Fitting a nanobody to a DUF2383 domain-containing protein

A surface that mixes charged and oily side chains poses a double problem: a binder must cover the nonpolar parts without stripping water from charges that it cannot pair. The largely helical site on this target, a DUF2383 domain-containing protein from Geobacteraceae, is such a surface, with aromatic and aliphatic groups lying among many acidic residues and a few basic ones.

Target sequence: MERTEMIDRLNDLIQLDVDAVEAYEQAIKHIGYKDIAKRFSEYQDDHRNHITNLTALVQQMGGTPTKPTPDLKGYLIEGFTALMSLTGAKQALEAMKGNEKVTNRKYQEAVAQPFPEEVMEVLRTNLSQEQWHLSYIDELLTISRREL

Starting nanobody: QVQLQESGGGLVQPGGSLRLSCAASGFRFILNFMYWVRQAPEKGLEWVSTILTGRSRKYYKDSVKGRFTVSRDNAKNTLYLQMNSLKPEDAAQYYCAKDEHSSSYPPSDIGGLDYRGQGTQVTVSS

Here is the predicted structure of the unmutated complex.
């Protein structure tokens, strides 16, 4: 894979994680349960770490990392729009499930690419975290309101 | 204050069965992934099983898959491990644990587990 293509792909992932940080910020505001909000804050920090680590890789390749500014027209626009319309915790969980499905798919596509092993280790770690984020949200959606 | 209390260990013959229990309090059990880990004499801590929060996904170390079944009763805040076809290599102190830092590692990565109980001893006679 050409270095320019690797940089472009990593910058797309940076933008994805930047958008995810903002989506978690909105979900935390509306979730209404302190312990779920705490867990979401930890997941938000995972996405911040993704940005930091991917930025370092782009810089090592001599590329210019994407600015850490949310892109409201990006991959997560539907989930973000849903978060801005929220009326309850279930709606926040459904929106974040949609967002984490997108992040999972994008990271799965990235680890299928012929990246160097140093890059691949970062991408596999990030994918593993995205899989756990989706698993947690998916499991919460199976819990009845009375149990919450 | 997080509290985990394991029970149900004991002495069994090879091929026997035991059911371990873990009573949990001091946190919202239903919102937490739960783990079984074990430690044999002079060995490090070893992951055995993980169960997610709902109705839900279960993960096992390869050497126990098909013999052990993890389950949870969220109404009773209790975690279980049904151990069948026990082997001498299963002898260990068994602990339940909760994931304090929900950084979504593979189920087998237990380096960050901060809360576990006193454990319960499983002994398999030769």
């Amino acid at each position: 894979m050409e270095r320019t293509e690797m940089i472009d792909r990593l910058n797309d992932l940076i933008q994805l994680d930047v958008d995810a940080v903002e989506a978690y910020e909105q979900a935390i505001k509306h979730i209404g349960y302190k312990d779920i909000a705490k867990r979401f804050s930890e997941y938000q920090d995972d996405h911040r770490n993704h940005i930091t680590n991917l930025t370092a890789l782009v810089q090592q390749m001599g590329g210019t990392p994407t600015k850490p500014t949310p892109d409201l027209k990006g991959y997560l626009i539907e989930g973000f729009t849903a978060l801005m319309s929220l009326t309850g915790a279930k709606q926040a969980l459904e929106a974040m499930k949609g967002n984490e499905k997108v992040t999972n798919r994008k990271y799965q596509e990235a680890v299928a690419q012929p990246f160097p092993e140093e890059v691949m280790e970062v991408l596999r770690t990030n994918l593993s975290q995205e899989q756990w984020h989706l698993s947690y949200i998916d499991e919460l959606l199976t819990i009845s309101r009375r149990e919450l | 204050q997080v509290q985990l209390q394991e029970s149900g260990g004991g002495l069994v013959q090879p091929g026997g069965s035991l059911r371990l229990s873990c009573a949990a309090s001091g946190f919202r059990f239903i919102l937490n992934f739960m783990y079984w880990v074990r430690q044999a004499p002079e060995k490090g801590l070893e992951w055995v099983s993980t169960i997610l929060t709902g109705r839900s996904r279960k993960y096992y170390k390869d050497s126990v898959k098909g013999r052990f079944t993890v389950s949870r009763d969220n109404a009773k805040n209790t975690l279980y491990l049904q151990m069948n076809s026990l082997k001498p290599e299963d002898a260990a102190q068994y602990y339940c644990a909760k994931d304090e830092h929900s950084s979504s590692y593979p189920p087998s990565d237990i380096g960050g587990l901060d809360y576990r109980g006193q454990g319960t001893q499983v002994t398999v006679s030769s």

Numbering runs sequentially along each chain and follows no antibody scheme. All structures and rankings were computed, and none was checked by experiment.

The nanobody began with all three binding loops engaged. CDR1 touched target residues including Asp35, Ile36, Tyr136 and Ile143, CDR2 lay by target Asp138 and Glu139, and CDR3 reached target Arg39 and Glu42. Each loop also met target Trp132. A script chose the swaps, always applying them to the best design so far.

1. Swapping leucine 31 to tryptophan in CDR1 made the design rank far worse. The leucine had rested against target Asp35 and Ile36, whereas the variant could not be placed reliably on the target. The large indole ring may have been too much for that space.

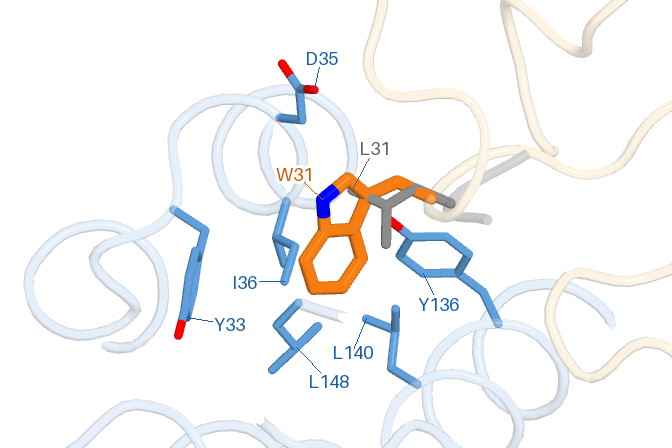
Leucine 31 to tryptophan near target Asp35, Ile36 and Tyr136, with the old side chain gray, the new one orange and target residues blue. These views use one predicted model apiece and draw its polar contacts as dashes; the text counts only contacts that most of the models share.

2. Isoleucine 30 to threonine in CDR1, with aspartate 99 to glutamate in CDR3, ranked far worse. The isoleucine had leaned on target Ile143 and Glu147, while the aspartate only grazed target Arg39. No dependable arrangement emerged. Losing nonpolar surface at position 30 is a plausible cause, but the swaps were not separated.

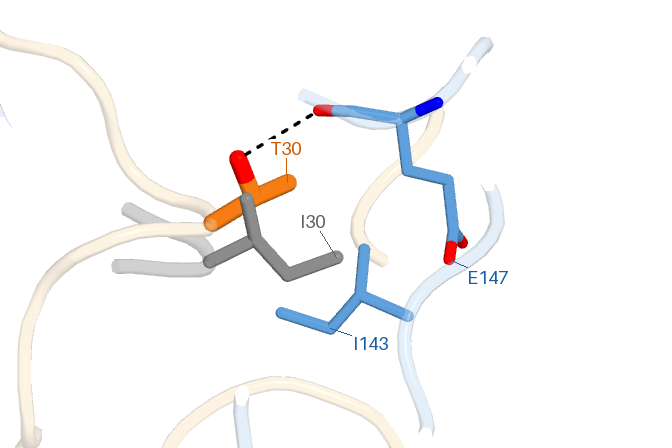
Isoleucine 30 to threonine beside target Ile143 and Glu147.

3. The next variant combined isoleucine 30 to asparagine with threonine 53 to tryptophan in CDR2, and ranked far worse. The threonine had only brushed target Glu139, Leu140 and Ile143. With the new complex too uncertain to read, either a polar amide beside target Ile143 or crowding by the tryptophan could have been responsible.

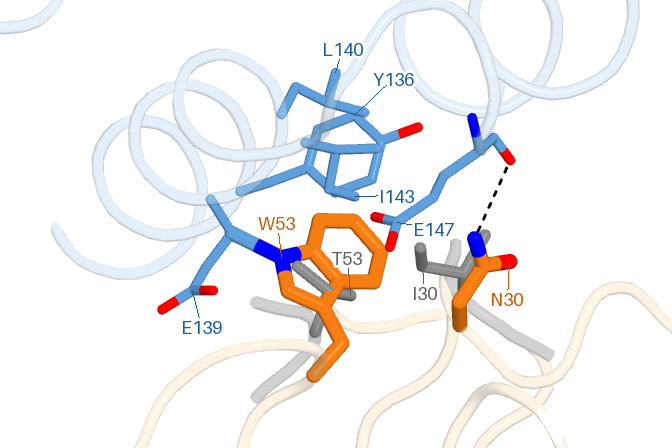
Threonine 53 to tryptophan and isoleucine 30 to asparagine, with target Glu139, Leu140, Ile143 and Glu147.

4. Changing leucine 52 to valine in CDR2 gave a far worse ranking. The leucine had lain against target Trp132 and Glu139, and the variant found no convincing placement. Valine is also nonpolar but is shorter and branches nearer the backbone, so reach and shape probably mattered here.

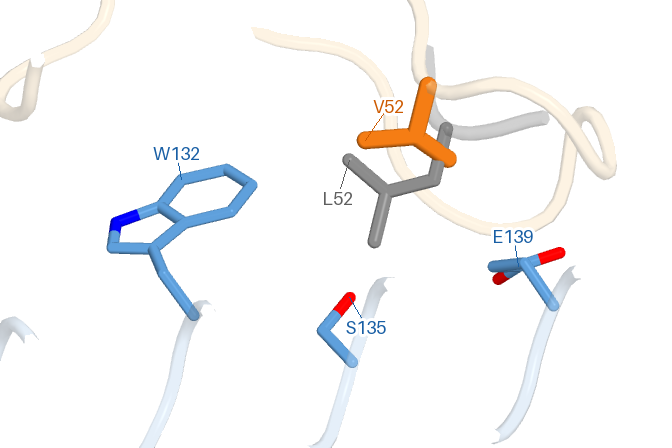
Leucine 52 to valine beside target Trp132, Ser135 and Glu139.

5. Isoleucine 30 to tyrosine and serine 102 to aspartate in CDR3 together ranked far worse. The serine had touched target Arg39 and Tyr43 and hydrogen-bonded to target Glu42. Aspartate might have repelled that glutamate, or tyrosine might have been too bulky, but there was no trustworthy structure to decide between them.

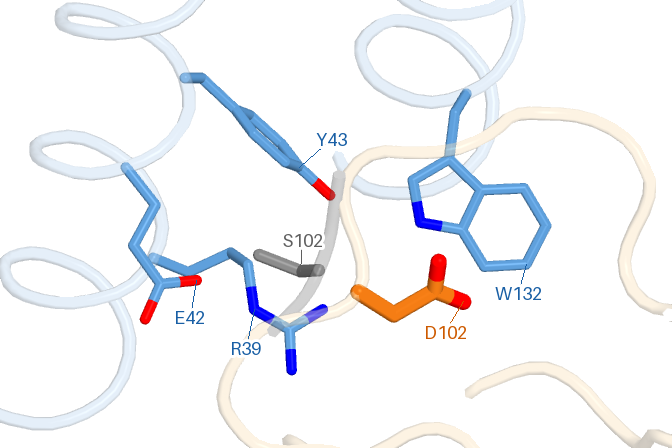
Serine 102 to aspartate near target Arg39, Glu42 and Tyr43.

6. With phenylalanine 33 to proline in CDR1, the variant ranked better and became the best design so far. Proline kept the contacts with target Trp132 and Tyr136 and added target Arg39. The backbone of binder Leu31 gained a hydrogen bond to target Tyr136, binder Asn32 bonded to target Asp35, and binder Leu52 reached target Ser135. Proline restricts the backbone and may have settled the loop well enough to outweigh a lost salt bridge between binder Arg28 and target Asp35.

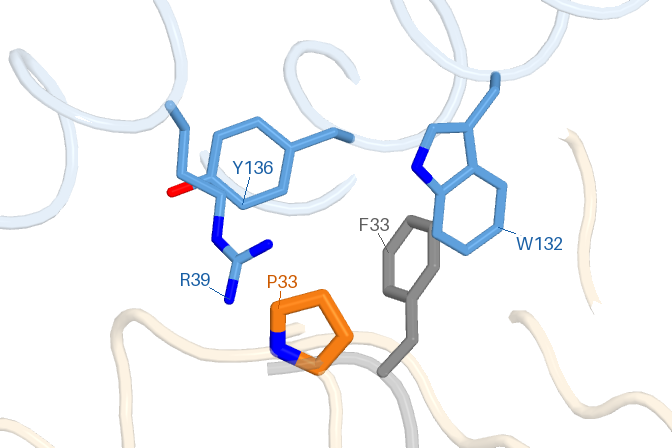
Phenylalanine 33 to proline among target Arg39, Trp132 and Tyr136.

7. Leucine 31 to phenylalanine, paired with tyrosine 105 to glutamate in CDR3, ranked better, and both swaps were carried forward. The phenylalanine retained the leucine's contacts and extended to target Tyr33 and Leu148, while the glutamate gave up the tyrosine's contact with target Trp132. Binder Glu100 and Ser102 gained backbone hydrogen bonds to target Lys38 and Glu42, respectively, and binder Asn32 lost its bond to target Asp35. Neither swap could be credited alone.

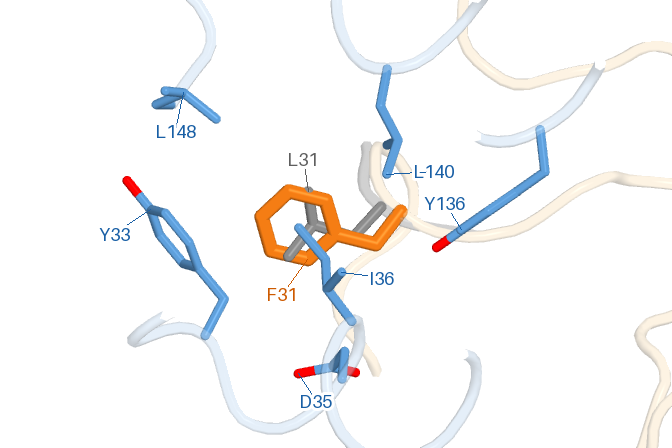
Leucine 31 to phenylalanine near target Tyr33, Asp35, Ile36 and Leu148.

8. In CDR2, threonine 53 to proline and serine 56 to arginine ranked better, giving a new best design so far. The proline touched target Tyr136 as well as the threonine's partner, target Leu140. The arginine kept the serine's backbone hydrogen bond to target Glu139, formed salt bridges with target Asp138 and Glu139, and lay against target Thr142. A stiffer loop, a positive charge facing acids, or both may have helped.

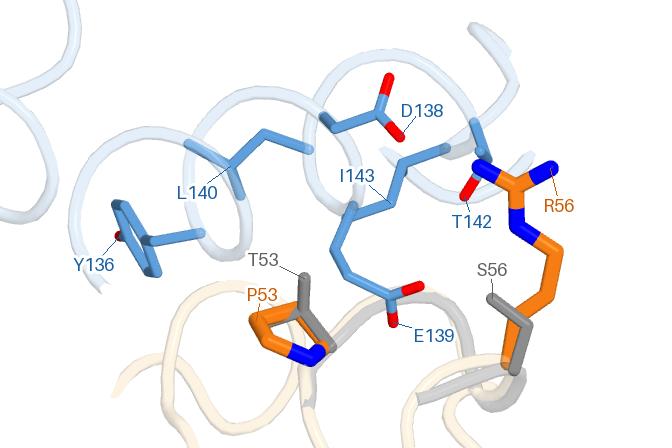
Threonine 53 to proline and serine 56 to arginine, with target Tyr136, Asp138, Glu139 and Leu140.

9. Glycine 111 to aspartate in CDR3 left the ranking about the same and was not kept. Neither residue made lasting contact with the target. Binder Arg56 lost its salt bridges to target Asp138 and Glu139 without evident cost, which suggested that they were not essential.

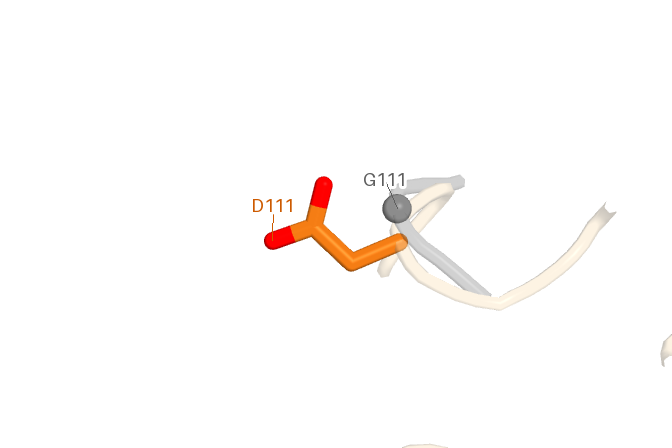
Glycine 111 to aspartate, with no target residue near enough to draw.

10. A variant carrying glycine 54 to aspartate in CDR2 and proline 106 to aspartate in CDR3 ranked far worse. The glycine's backbone had bonded to target Glu139, and the proline had rested on target Trp132. No reliable complex was predicted. Adding negative charge beside acids and removing a nonpolar partner from the indole were both plausible penalties.

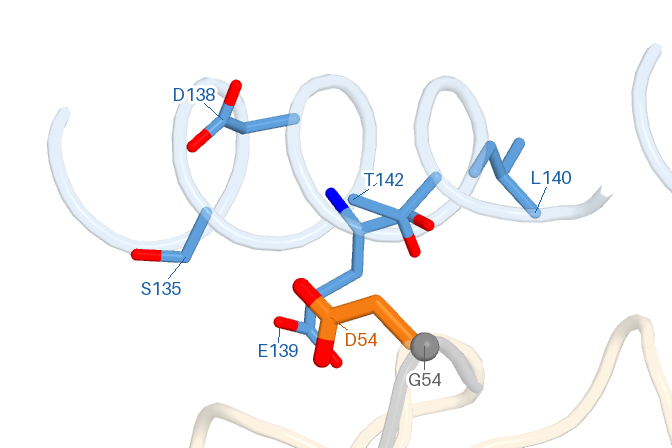
Glycine 54 to aspartate, laid onto the earlier design's pose, near target Asp138, Glu139 and Thr142.

11. Arginine 28 to histidine in CDR1, with leucine 52 to tyrosine, ranked far worse. The histidine stayed against target Asp35 and added a hydrogen bond to it. The tyrosine met target Tyr136 but lost the leucine's contact with target Trp132. Binder Pro33 also left that tryptophan, and binder Arg56 lost its salt bridges. Taken with variant 4, this pointed to a need for leucine's particular shape, though the histidine could have contributed.

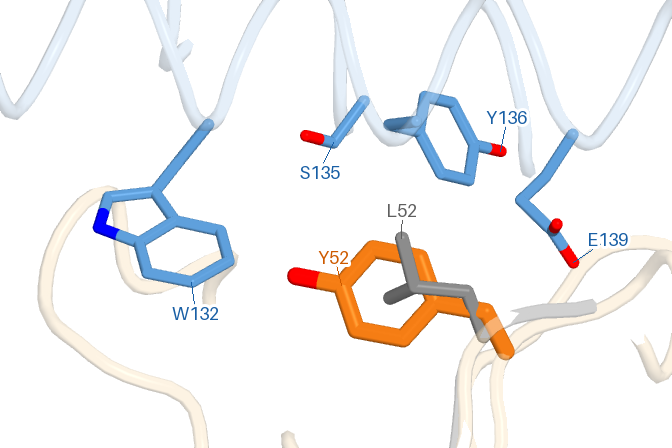
Leucine 52 to tyrosine among target Trp132, Ser135, Tyr136 and Glu139.

12. After isoleucine 30 to valine and serine 102 to alanine, the ranking was essentially unchanged, and neither swap was adopted. Valine still touched target Ile143 and Glu147. Alanine preserved the contact and backbone bond with target Glu42, so the serine hydroxyl appeared dispensable. Binder Asn74 gained a hydrogen bond to target Glu147, while the salt bridges of binder Arg56 disappeared.

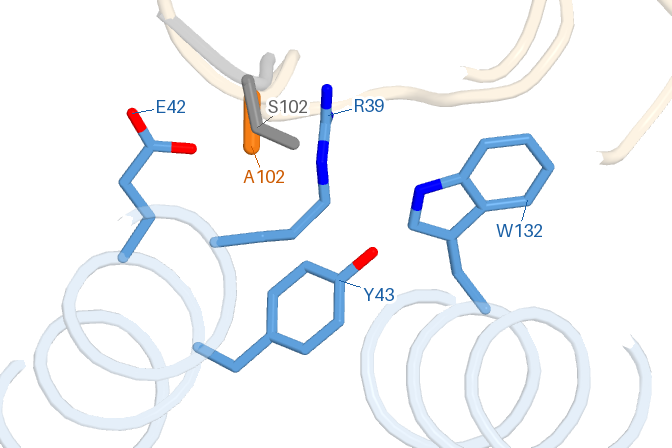
Serine 102 to alanine near target Arg39, Glu42 and Tyr43.

13. Pairing arginine 28 to methionine with tyrosine 59 to glutamate in CDR2 produced a worse ranking. Methionine maintained the contact with target Asp35, but glutamate abandoned the tyrosine's place against target Trp132. Binder Arg56 also lost its salt bridges. Uncovering part of the indole may have been the cost, although neither swap was tested alone.

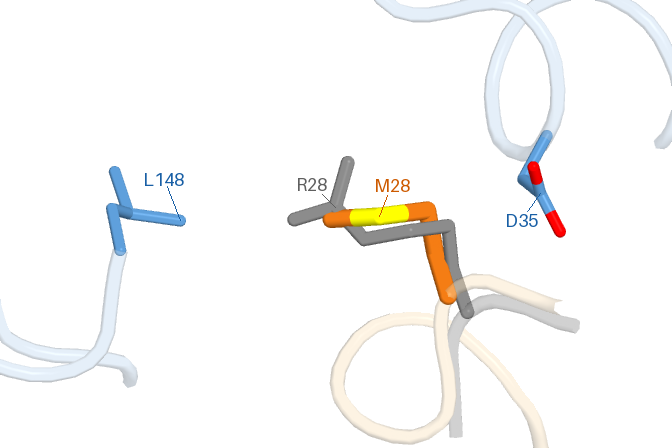
Arginine 28 to methionine beside target Asp35 and Leu148.

14. Isoleucine 30 to arginine and proline 106 to tyrosine ranked worse. The arginine bonded to the backbone of target Glu147 but lost target Ile143, and the tyrosine did not keep the proline's hold on target Trp132. Binder Arg28 and Glu100 gained salt bridges, while binder Asp99 lost its bridge to target Arg39. The new polar contacts apparently did not repay these losses.

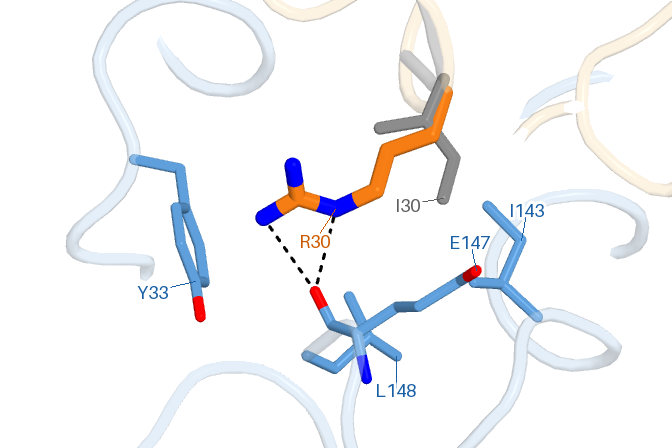
Isoleucine 30 to arginine near target Ile143, Glu147 and Leu148.

15. Swapping arginine 57 to leucine in CDR2 made little difference to the ranking, so the arginine stayed. Leucine still touched target Ser135 and Glu139 but gave up the arginine's hydrogen bonds and its salt bridges to target Asp138 and Glu139. Neighboring binder Arg56 may have been enough to pair with these acids, and salt bridges often yield little net benefit when water competes for the charges.

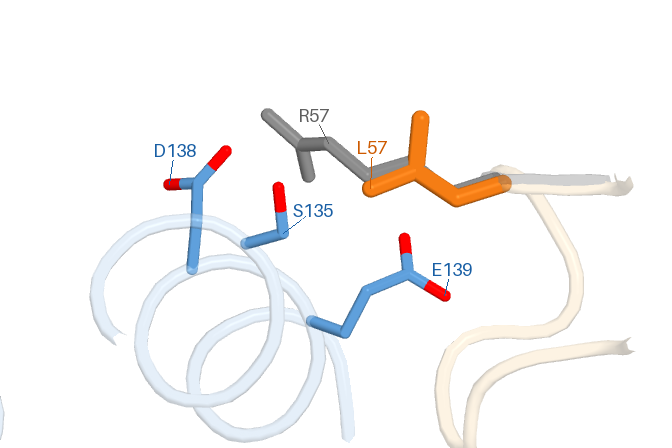
Arginine 57 to leucine beside target Ser135, Asp138 and Glu139.

16. Phenylalanine 31 to leucine, a return to the starting residue, ranked about level and was not taken forward. Leucine lost target Tyr33 but kept target Asp35, Ile36 and Leu148, along with the backbone bond to target Tyr136. The ring therefore seemed unnecessary in this setting, a reason not to assume that it drove the gain in variant 7.

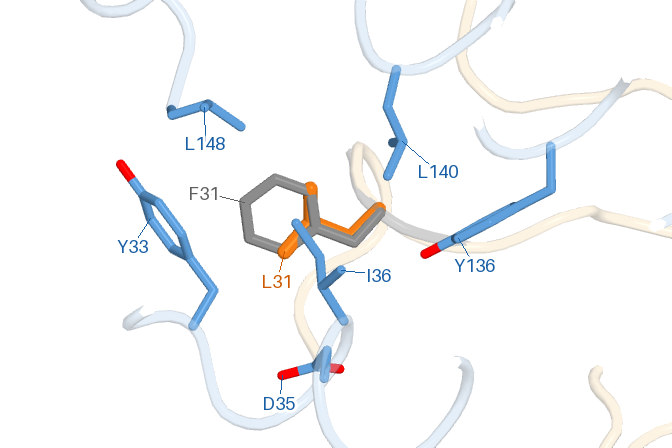
Phenylalanine 31 to leucine near target Tyr33, Asp35, Ile36 and Leu148.

17. Glycine 54 to histidine, with glutamate 100 to tyrosine in CDR3, ranked far worse. Histidine kept the backbone bond to target Glu139, hydrogen-bonded to target Thr142 and touched target Ile143. However, the tyrosine lost the backbone bond to target Lys38, binder Arg57 lost its bond to target Ser135, and binder Asp99 came close to the like-charged target Glu42. Repulsion, or strain from replacing a flexible glycine, may have outweighed the added contacts.

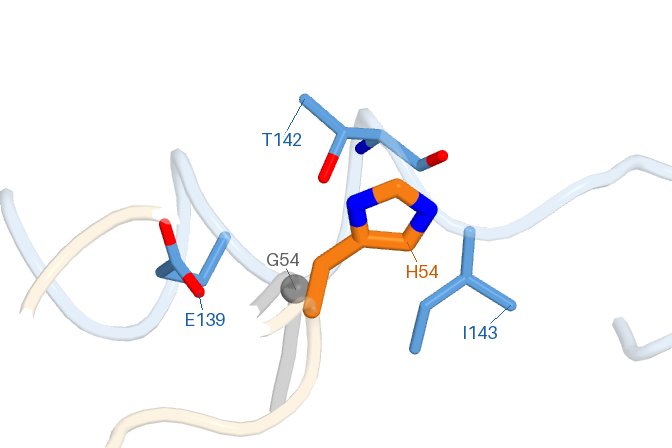
Glycine 54 to histidine beside target Glu139, Thr142 and Ile143.

18. With proline 53 to arginine and arginine 56 to glutamate, the design ranked far worse, and its position on the target became uncertain. The proline had fitted against target Tyr136 and Leu140, an unlikely home for a long charged chain. Position 56 had faced target Asp138 and Glu139, which would be expected to repel glutamate. Either mismatch could have caused the fall.

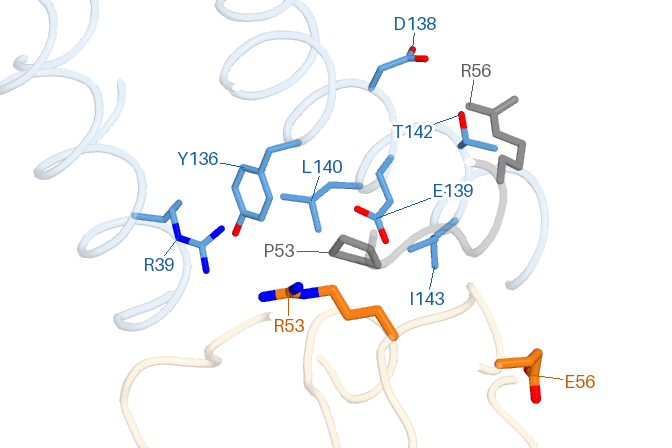
Proline 53 to arginine and arginine 56 to glutamate, with target Tyr136, Asp138, Glu139 and Leu140.

The best design overall was variant 8, which ranked far better than the start and had a confidently predicted interface. It carried leucine 31 to phenylalanine, phenylalanine 33 to proline, threonine 53 to proline, serine 56 to arginine and tyrosine 105 to glutamate.

Final nanobody: QVQLQESGGGLVQPGGSLRLSCAASGFRFIFNPMYWVRQAPEKGLEWVSTILPGRRRKYYKDSVKGRFTVSRDNAKNTLYLQMNSLKPEDAAQYYCAKDEHSSSEPPSDIGGLDYRGQGTQVTVSS

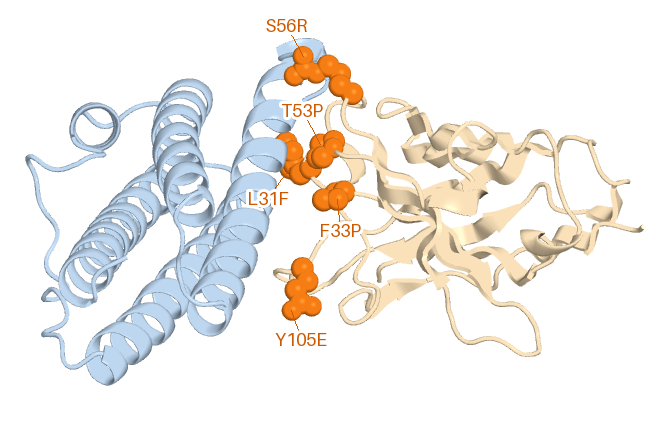
The whole final complex, with the target pale blue, the binder pale orange and side chains that differ from the start as orange spheres.

The predictions favored a binder that fitted nonpolar side chains closely around target Trp132, Tyr136 and Leu140. Binder Pro33, Leu52, Pro53, Tyr59, Pro106 and Pro107 supplied that cover. The clearest evidence was for proline at 33 and leucine at 52, where single swaps changed the ranking. Elsewhere on the binder, the favored choices were isoleucine or valine at 30, leucine or phenylalanine at 31, and serine or alanine at 102.

Facing target Asp138 and Glu139, the predictions favored a CDR2 that offered backbone hydrogen bonds, retained Gly54 and carried positive charge, although the salt bridges of either binder Arg56 or Arg57 could be spared. They argued against tryptophan at binder position 31 and valine at 52. More tentatively, since those swaps came in pairs, they disfavored polar or bulky residues at 30, large ones at 53, acids facing the target's acids, and swaps at 52, 59 or 106 that gave up contact with target Trp132.